Designing a minibinder for a Streptomyces isochorismatase-like protein

How does a small helical protein hold on to a surface made largely of loops, where hydrophobic side chains lie among exposed backbone groups and charges? Covering the greasy parts is favorable, but polar groups that lose their water need new partners. This is the problem facing a 63-residue, two-helix minibinder on its target, an isochorismatase-like domain-containing protein from Streptomyces.

Target sequence: MAPVLLLIDLSKNLLAPGAVPDAAKVSAVIEGLLTRARSAGALVIHARPADGPGAAGPPGGPEEPGRGTLHRGPVDEPVVEWEGPHAFAGSGLAGLIPVGAEIIVAGAESEEGVRATALAALDRGHRVVLVRGAHASHRAGMARETEATLRAAGVVVVAPESVTFEGGGGPSDR

Starting binder: PPRPYTPREIQRMNRRAARATQFRLEEEEAKGGKKYTPEEMAAEVSKLALAELLRELEEHRRQ

Predicted complex (target, then binder):
């Protein structure tokens, strides 16, 4: 079964130059994941918290139309909004992700929405992959600390080049 | 019980729902309905397409 790419709370303002440590590098890694997922026809889901002022205007505001997309608007990919501690809370996300699907997580912030959502996905029985360099925090060092915490909980932490969006390779292997 | 849709099938279903929704909203706009900026159109399409997709997925699971 092909994996799902789940992007947490990406905005132009969060990944603007200087907004978080290594913002440009993190953005480039996420852009590469998006390109590969889209080329493979994979399911890409953009999840973001429901907020007051941003929710009252167009999603994404003035930073590129469709702020959850680094390249294309959300018309081509589902966007869910959550209320609570993680992306599954009150959002319909559970209904979008097939039973037993692998979930590849990226986004911000590492120790908040990313961590909480990865743990919730594990609790739901998914294999969860966190991509090194594809998540960020305003606090220096917190991305690596979060990787260690999530790995101890059972999340697989991988280099971005190890990610594939091809499905079904195993059944034809003899 | 019917097999679950794959992630790739769900992506295709979402694209179809989004394009059909956008076409319908543009027709309503042309007939004197609500006018949308490009950003408002994308947001409304995403919201309505998601709701339709989730209903379809839930109905599939209930079969």
């Amino acid at each position: 079964m092909a994996p799902v790419l789940l992007l947490i709370d990406l905005s132009k303002n969060l990944l603007a130059p200087g907004a978080v440590p290594d913002a440009a590098k993190v953005s480039a890694v996420i852009e590469g994941l998006l390109t590969r997922a889209r080329s493979a026809g994979a399911l890409v889901i953009h999840a973001r918290p429901a907020d007051g002022p941003g929710a009252a205007g167009p999603p994404g505001g003035p930073e590129e139309p469709g702020r959850g997309t680094l390249h294309r608007g959300p018309v081509d990919e589902p966007v869910v909004e959550w209320e609570g501690p993680h992306a599954f809370a009150g959002s319909g996300l559970a209904g979008l992700i097939p039973v037993g699907a692998e979930i590849i997580v990226a986004g911000a912030e590492s120790e908040e929405g990313v961590r909480a959502t990865a743990l919730a996905a594990l609790d739901r029985g998914h294999r969860v992959v966190l991509v090194r360099g594809a998540h960020a925090s305003h606090r220096a060092g917190m991305a690596r600390e979060t990787e260690a915490t999530l790995r101890a909980a059972g999340v697989v932490v991988v280099a971005p080049e190890s990610v594939t969006f091809e499905g079904g390779g195993g059944p034809s292997d003899r | 019980p019917p097999r679950p849709y794959t992630p790739r099938e769900i992506q295709r279903m979402n694209r179809r729902a989004a394009r059909a929704t956008q076409f319908r909203l543009e027709e309503e706009e042309a007939k004197g309905g609500k006018k949308y900026t490009p950003e408002e159109m994308a947001a409304e399409v995403s919201k309505l397409a998601l709701a339709e997709l989730l209903r379809e997925l839930e109905e599939h699971r209930r079969q």

Nothing here is measured at the bench: structures and binding outcomes are all computed.

Initially, the binder's first helix runs past target L43, P98 and the V75 to P78 loop, while its second lies against target L96. Substitutions always refer to the binder, and each variant is built on and compared with the baseline, the best design so far.

1. Is binding impaired by Q22->N with A42->R? Prediction: not at all, it is enhanced. On the second helix, R42 rests against target V75, which alanine only grazes. On the first, N22 gives up glutamine's faint contact with that valine. Arginine's longer reach may explain the gain, though the two substitutions are not tested separately. Both enter the baseline.

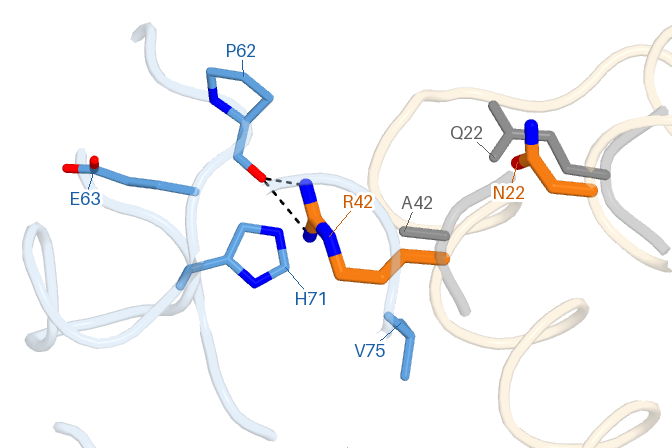
A42->R and Q22->N near target P62, E63, H71 and V75, with old side chains gray, new ones orange and target residues blue. Only one of the repeated predictions is pictured each time, with dashes for its possible hydrogen bonds; some don't hold up in repeat predictions, and the text doesn't count them.

2. Suppose we can afford only variants that improve binding. Does L54->E qualify? Prediction: it doesn't; binding falls sharply. Second-helix L54 covers target G92, G95 and L96, whereas glutamate merely brushes S91 and L96. The salt bridge from binder R19 to target D76 also goes, as does binder L50's contact with target V80. A carboxylate probably sits poorly on this nonpolar patch.

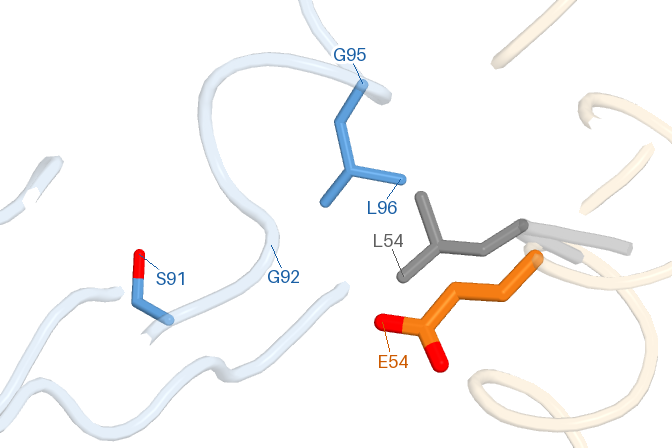
L54->E beside target S91, G92, G95 and L96.

3. L57->F: good idea or bad idea for binding? Prediction: bad idea; affinity drops steeply. On the second helix, phenylalanine keeps leucine's contact with target L96 and adds G95. Binder A18 also settles against target V75, but binder L53 loses target L96. The ring may crowd its neighbors, so extra contact need not mean a better fit.

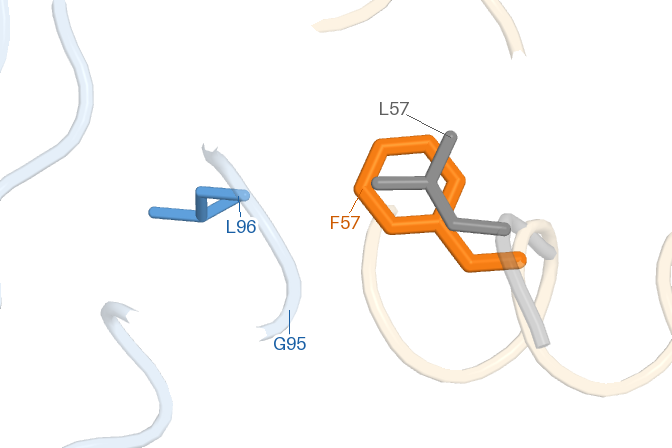
L57->F beside target G95 and L96.

4. True or false: A18->Q with R61->M weakens binding. Prediction: true, and greatly. In the baseline, first-helix A18 skims target V75 and second-helix R61 skims target G95. The variant cannot be placed reliably on the target, so its contacts cannot tell us which substitution is responsible.

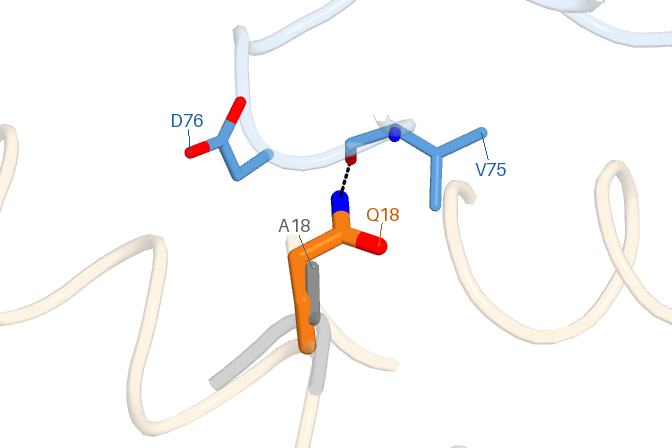
A18->Q near target V75 and D76.

5. Would P7->N disrupt binding? Prediction: yes, severely. Early in the first helix, proline nestles among target M1, V4, L43 and P98. Asparagine keeps only L43 and hydrogen-bonds to the backbone of target A2 and P3. The binder shifts, and its Q11 leaves target A42. The new bonds apparently cannot repay the lost hydrophobic packing.

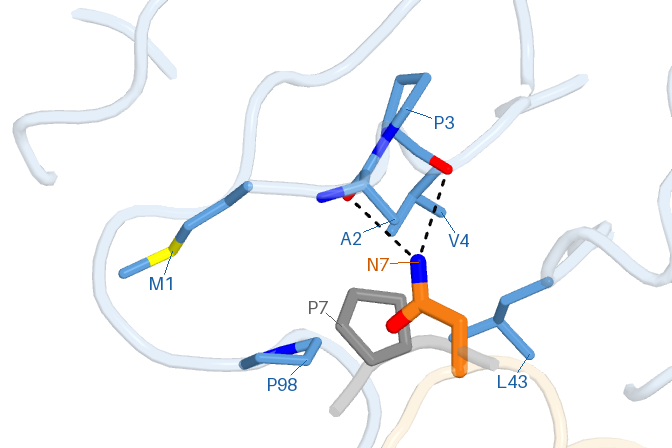
P7->N among target M1, A2, P3, V4, L43 and P98.

6. A colleague thinks the L50->I variant binds more poorly than the baseline. Is that so? Prediction: yes, it binds less well. Second-helix L50 touches target V80 and L96, while isoleucine meets P78 and V79 instead. The two side chains are isomers, which suggests that shape matters here as well as hydrophobicity.

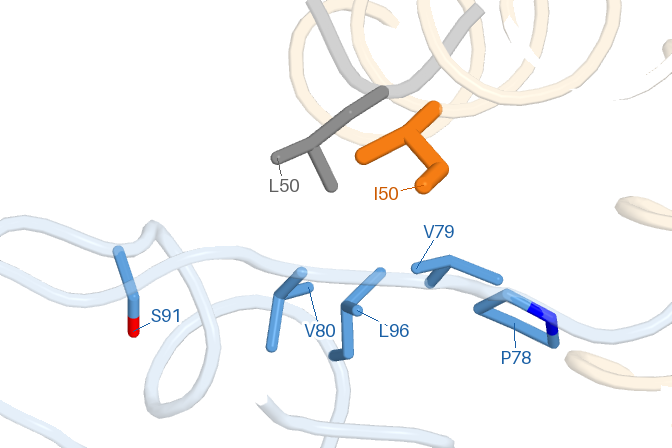
L50->I with target P78, V79, V80 and L96.

7. Is binding impaired by combining Y5->F, I10->V, R15->Q and L50->Y? Prediction: yes, heavily. In the baseline, binder I10 lies against target L43 and P98, and binder L50 against target V80 and L96. The binder's loop residue Y5 and first-helix R15 just reach target P98 and D76, respectively. No dependable complex emerges for the variant. Shortening one packing residue while enlarging another could spoil the fit, but the cause is unresolved.

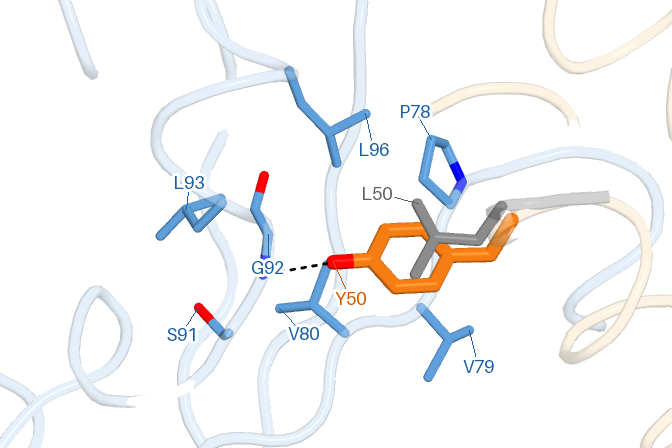
L50->Y near target P78, V79, V80 and L96.

8. If our budget covers only improvements, does the set I10->M, Q11->N, S46->M and L54->Q qualify? Prediction: it doesn't; binding goes far down. All four original residues touch the target: I10 at L43 and P98, Q11 at A42 and L43, S46 at V75, and L54 around L96. With both helices altered, the variant's position is uncertain, and no single substitution can be blamed.

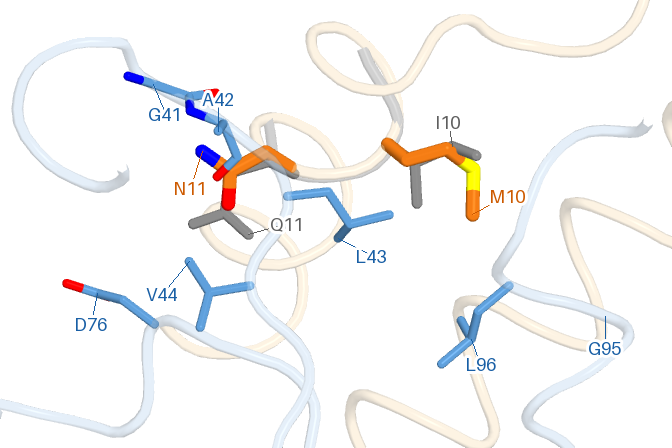
Q11->N and I10->M, laid onto the baseline's pose, near target A42, L43 and D76.

9. What about R61->I, good idea or bad? Prediction: bad idea; binding drops a long way. Near the second helix's end, arginine has only a glancing contact with target G95, and isoleucine has no lasting partner. In the starting model, arginine hydrogen-bonds to that glycine's backbone, as no isoleucine side chain can. Still, the contacts hardly explain so large a loss.

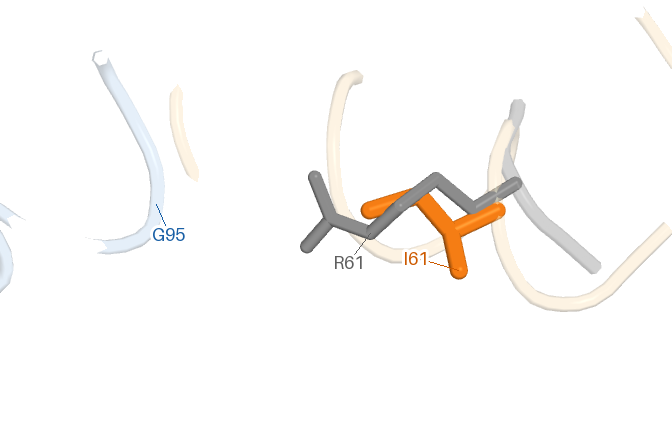
R61->I near target G95.

10. True or false: N14->L with L54->W makes a weaker binder. Prediction: true, much weaker. First-helix N14 hydrogen-bonds to the backbone of target D76 and leans on P78, while binder L54 fits against target G92, G95 and L96. The variant yields no trustworthy arrangement. Tryptophan may be too bulky there, although its effect is entangled with that of the new leucine.

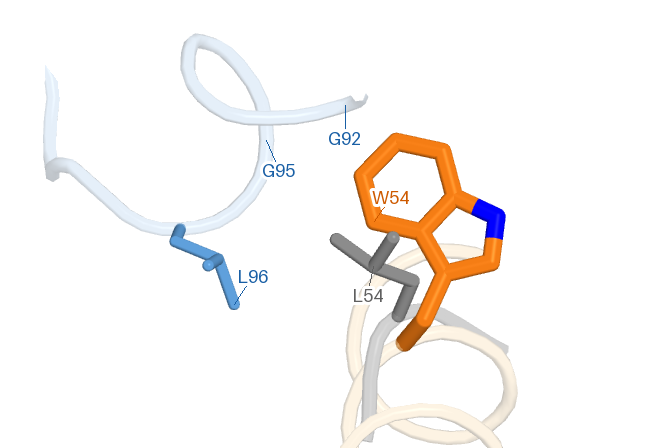
L54->W beside target G92, G95 and L96.

11. Would P7->W disrupt binding? Prediction: yes, drastically. With tryptophan replacing the proline amid target M1, V4, L43 and P98, the binder finds no convincing placement. Since both a polar amide and a large aromatic fare poorly, this position probably rewards proline's compact ring or its rigid backbone.

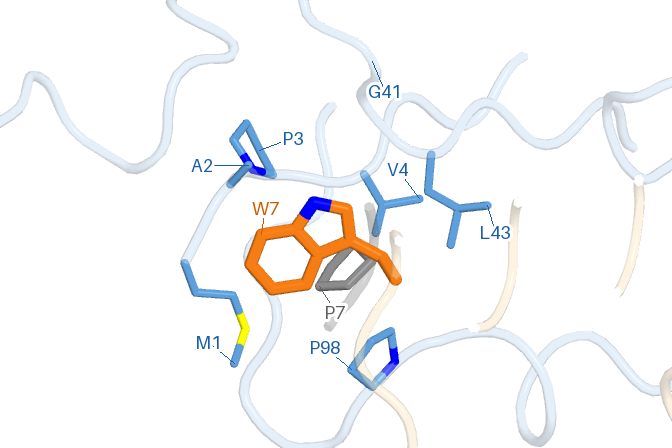
P7->W among target M1, V4, L43 and P98.

12. Our colleague suspects that Y5->P with R42->E binds more poorly than the baseline. Do you agree? Prediction: the suspicion holds, by a wide margin. Binder position 5 still grazes target P98, and position 42 still lies on target V75, so the contacts leave the loss unexplained. Charge reversal or a stiffened binder loop could contribute.

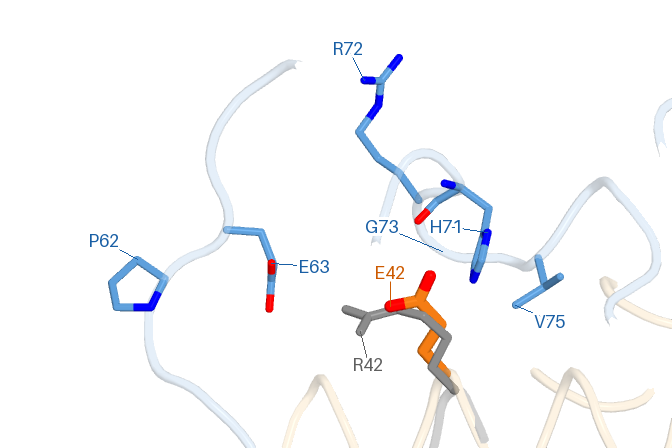
R42->E near target E63, H71, R72 and V75.

13. Is binding impaired by R19->Q with R61->M? Prediction: yes, it is impaired. First-helix R19 forms a salt bridge with target D76, and binder R61 lightly meets target G95. Neither replacement keeps a steady contact. Losing the positive charges plausibly matters, though their shares cannot be separated.

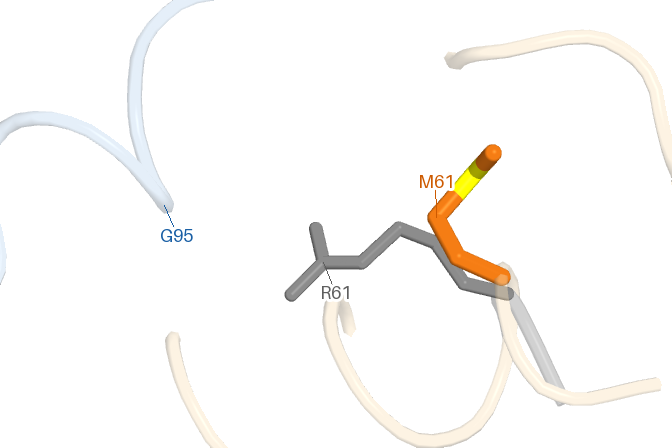
R61->M near target G95.

14. With funds only for improved binders, does N14->M qualify? Prediction: it qualifies; binding goes up. Methionine trades asparagine's hydrogen bond to the target D76 backbone for packing against D76, and keeps P78. The gain comes even though binder R19, L50 and L54 lose their respective contacts with target D76, V80 and G92. A flexible nonpolar chain seems to mold well to this loop. M14 joins the baseline.

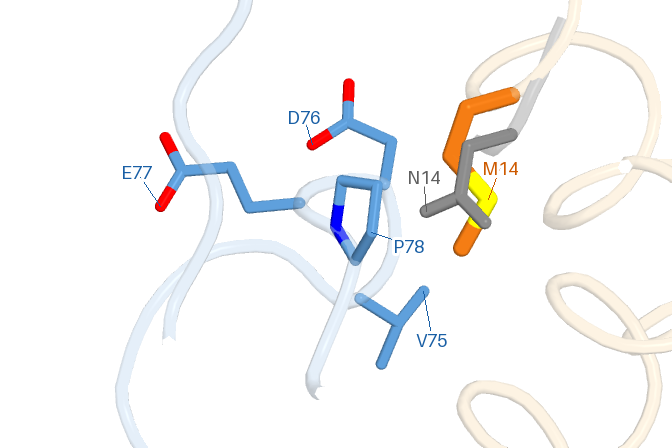
N14->M along target V75, D76, E77 and P78.

15. R8->M, R42->N, L54->D and L57->Y together: good idea or bad? Prediction: bad idea; binding plunges. The binder sits differently altogether. On its first helix, M8 loses arginine's hydrogen bond to the target A40 backbone. Binder R42 meets target V75 and bonds to the R72 and G73 backbone, whereas N42 touches target T149. Binder positions 54 and 57 abandon target L96: aspartate bonds to target H86, and tyrosine to the target E83 backbone. These new contacts apparently cannot replace the old anchors.

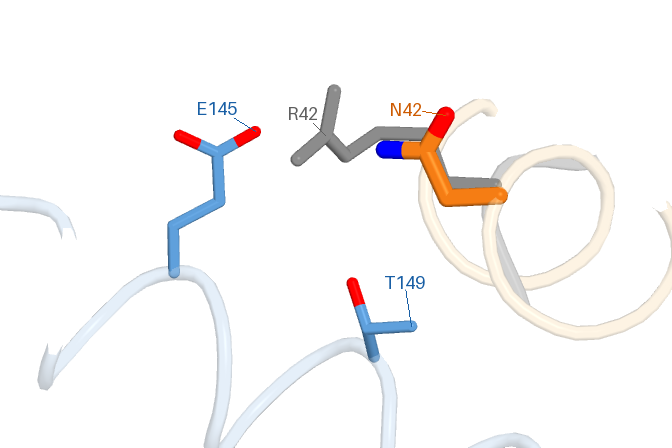
R42->N near target E145 and T149, with the baseline binder laid onto the variant's pose.

16. True or false: F23->K, E29->Q, V45->I and S46->R together weaken binding. Prediction: false, binding strengthens. First-helix positions 23 and 29 have no stable target contact before or after. On the second helix, I45 covers target V75 as valine does. Where S46 only brushes target V75, E77 and V79, R46 presses against V79 and hydrogen-bonds to the backbone of target H71 and G73. Arginine suits exposed carbonyls, making it a plausible but unproven source of the gain. All four substitutions are kept.

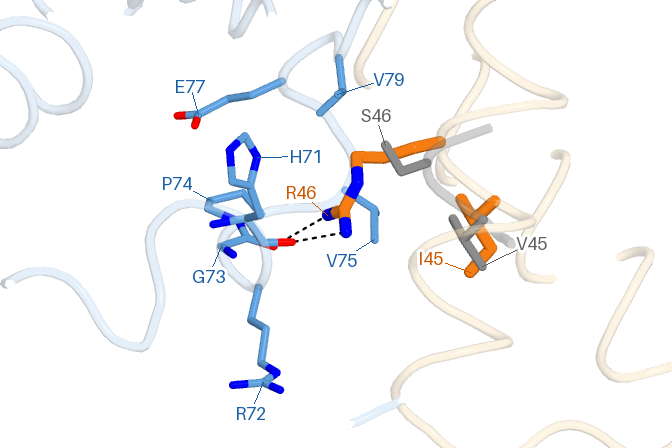
S46->R and V45->I beside target H71, G73, V75 and V79.

The best design overall carries N14->M, Q22->N, F23->K, E29->Q, A42->R, V45->I and S46->R, and is predicted to bind far better than the start.

Final binder: PPRPYTPREIQRMMRRAARATNKRLEEEQAKGGKKYTPEEMRAEIRKLALAELLRELEEHRRQ

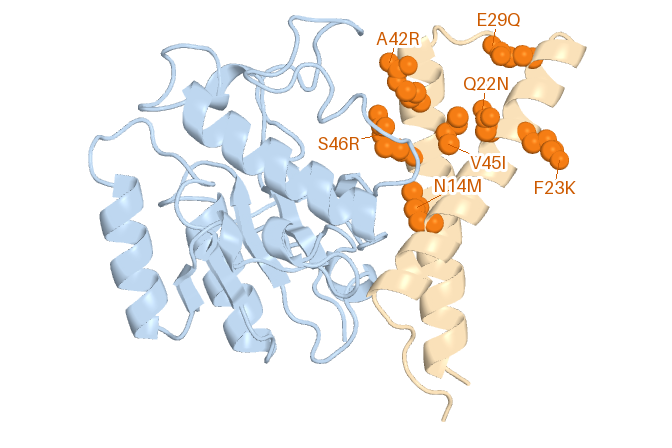
The whole final complex, with the target pale blue, the binder pale orange and side chains that differ from the start as orange spheres.

So what does this target want? The predictions favor compact hydrophobic side chains on two patches: binder P7 and I10 against target L43 and P98, and binder leucines 50, 53, 54 and 57 around target L96. Along the target's H71 to V79 stretch, they favor a flexible methionine at binder position 14, the only gain traced to a single substitution. Less certainly, they favor binder arginines at 42 and 46, with R42 and I45 covering target V75 and R46 reaching the backbone. In the final model, binder R8, Q11 and R61 add hydrogen bonds to the target backbone, and binder R15 pairs with target D76.

The predictions argue against asparagine or tryptophan at binder position 7, isoleucine at 50 or 61, an acid at 54 and an aromatic ring at 57. Above all, they discourage trading well-fitted hydrophobic packing for new polar contacts.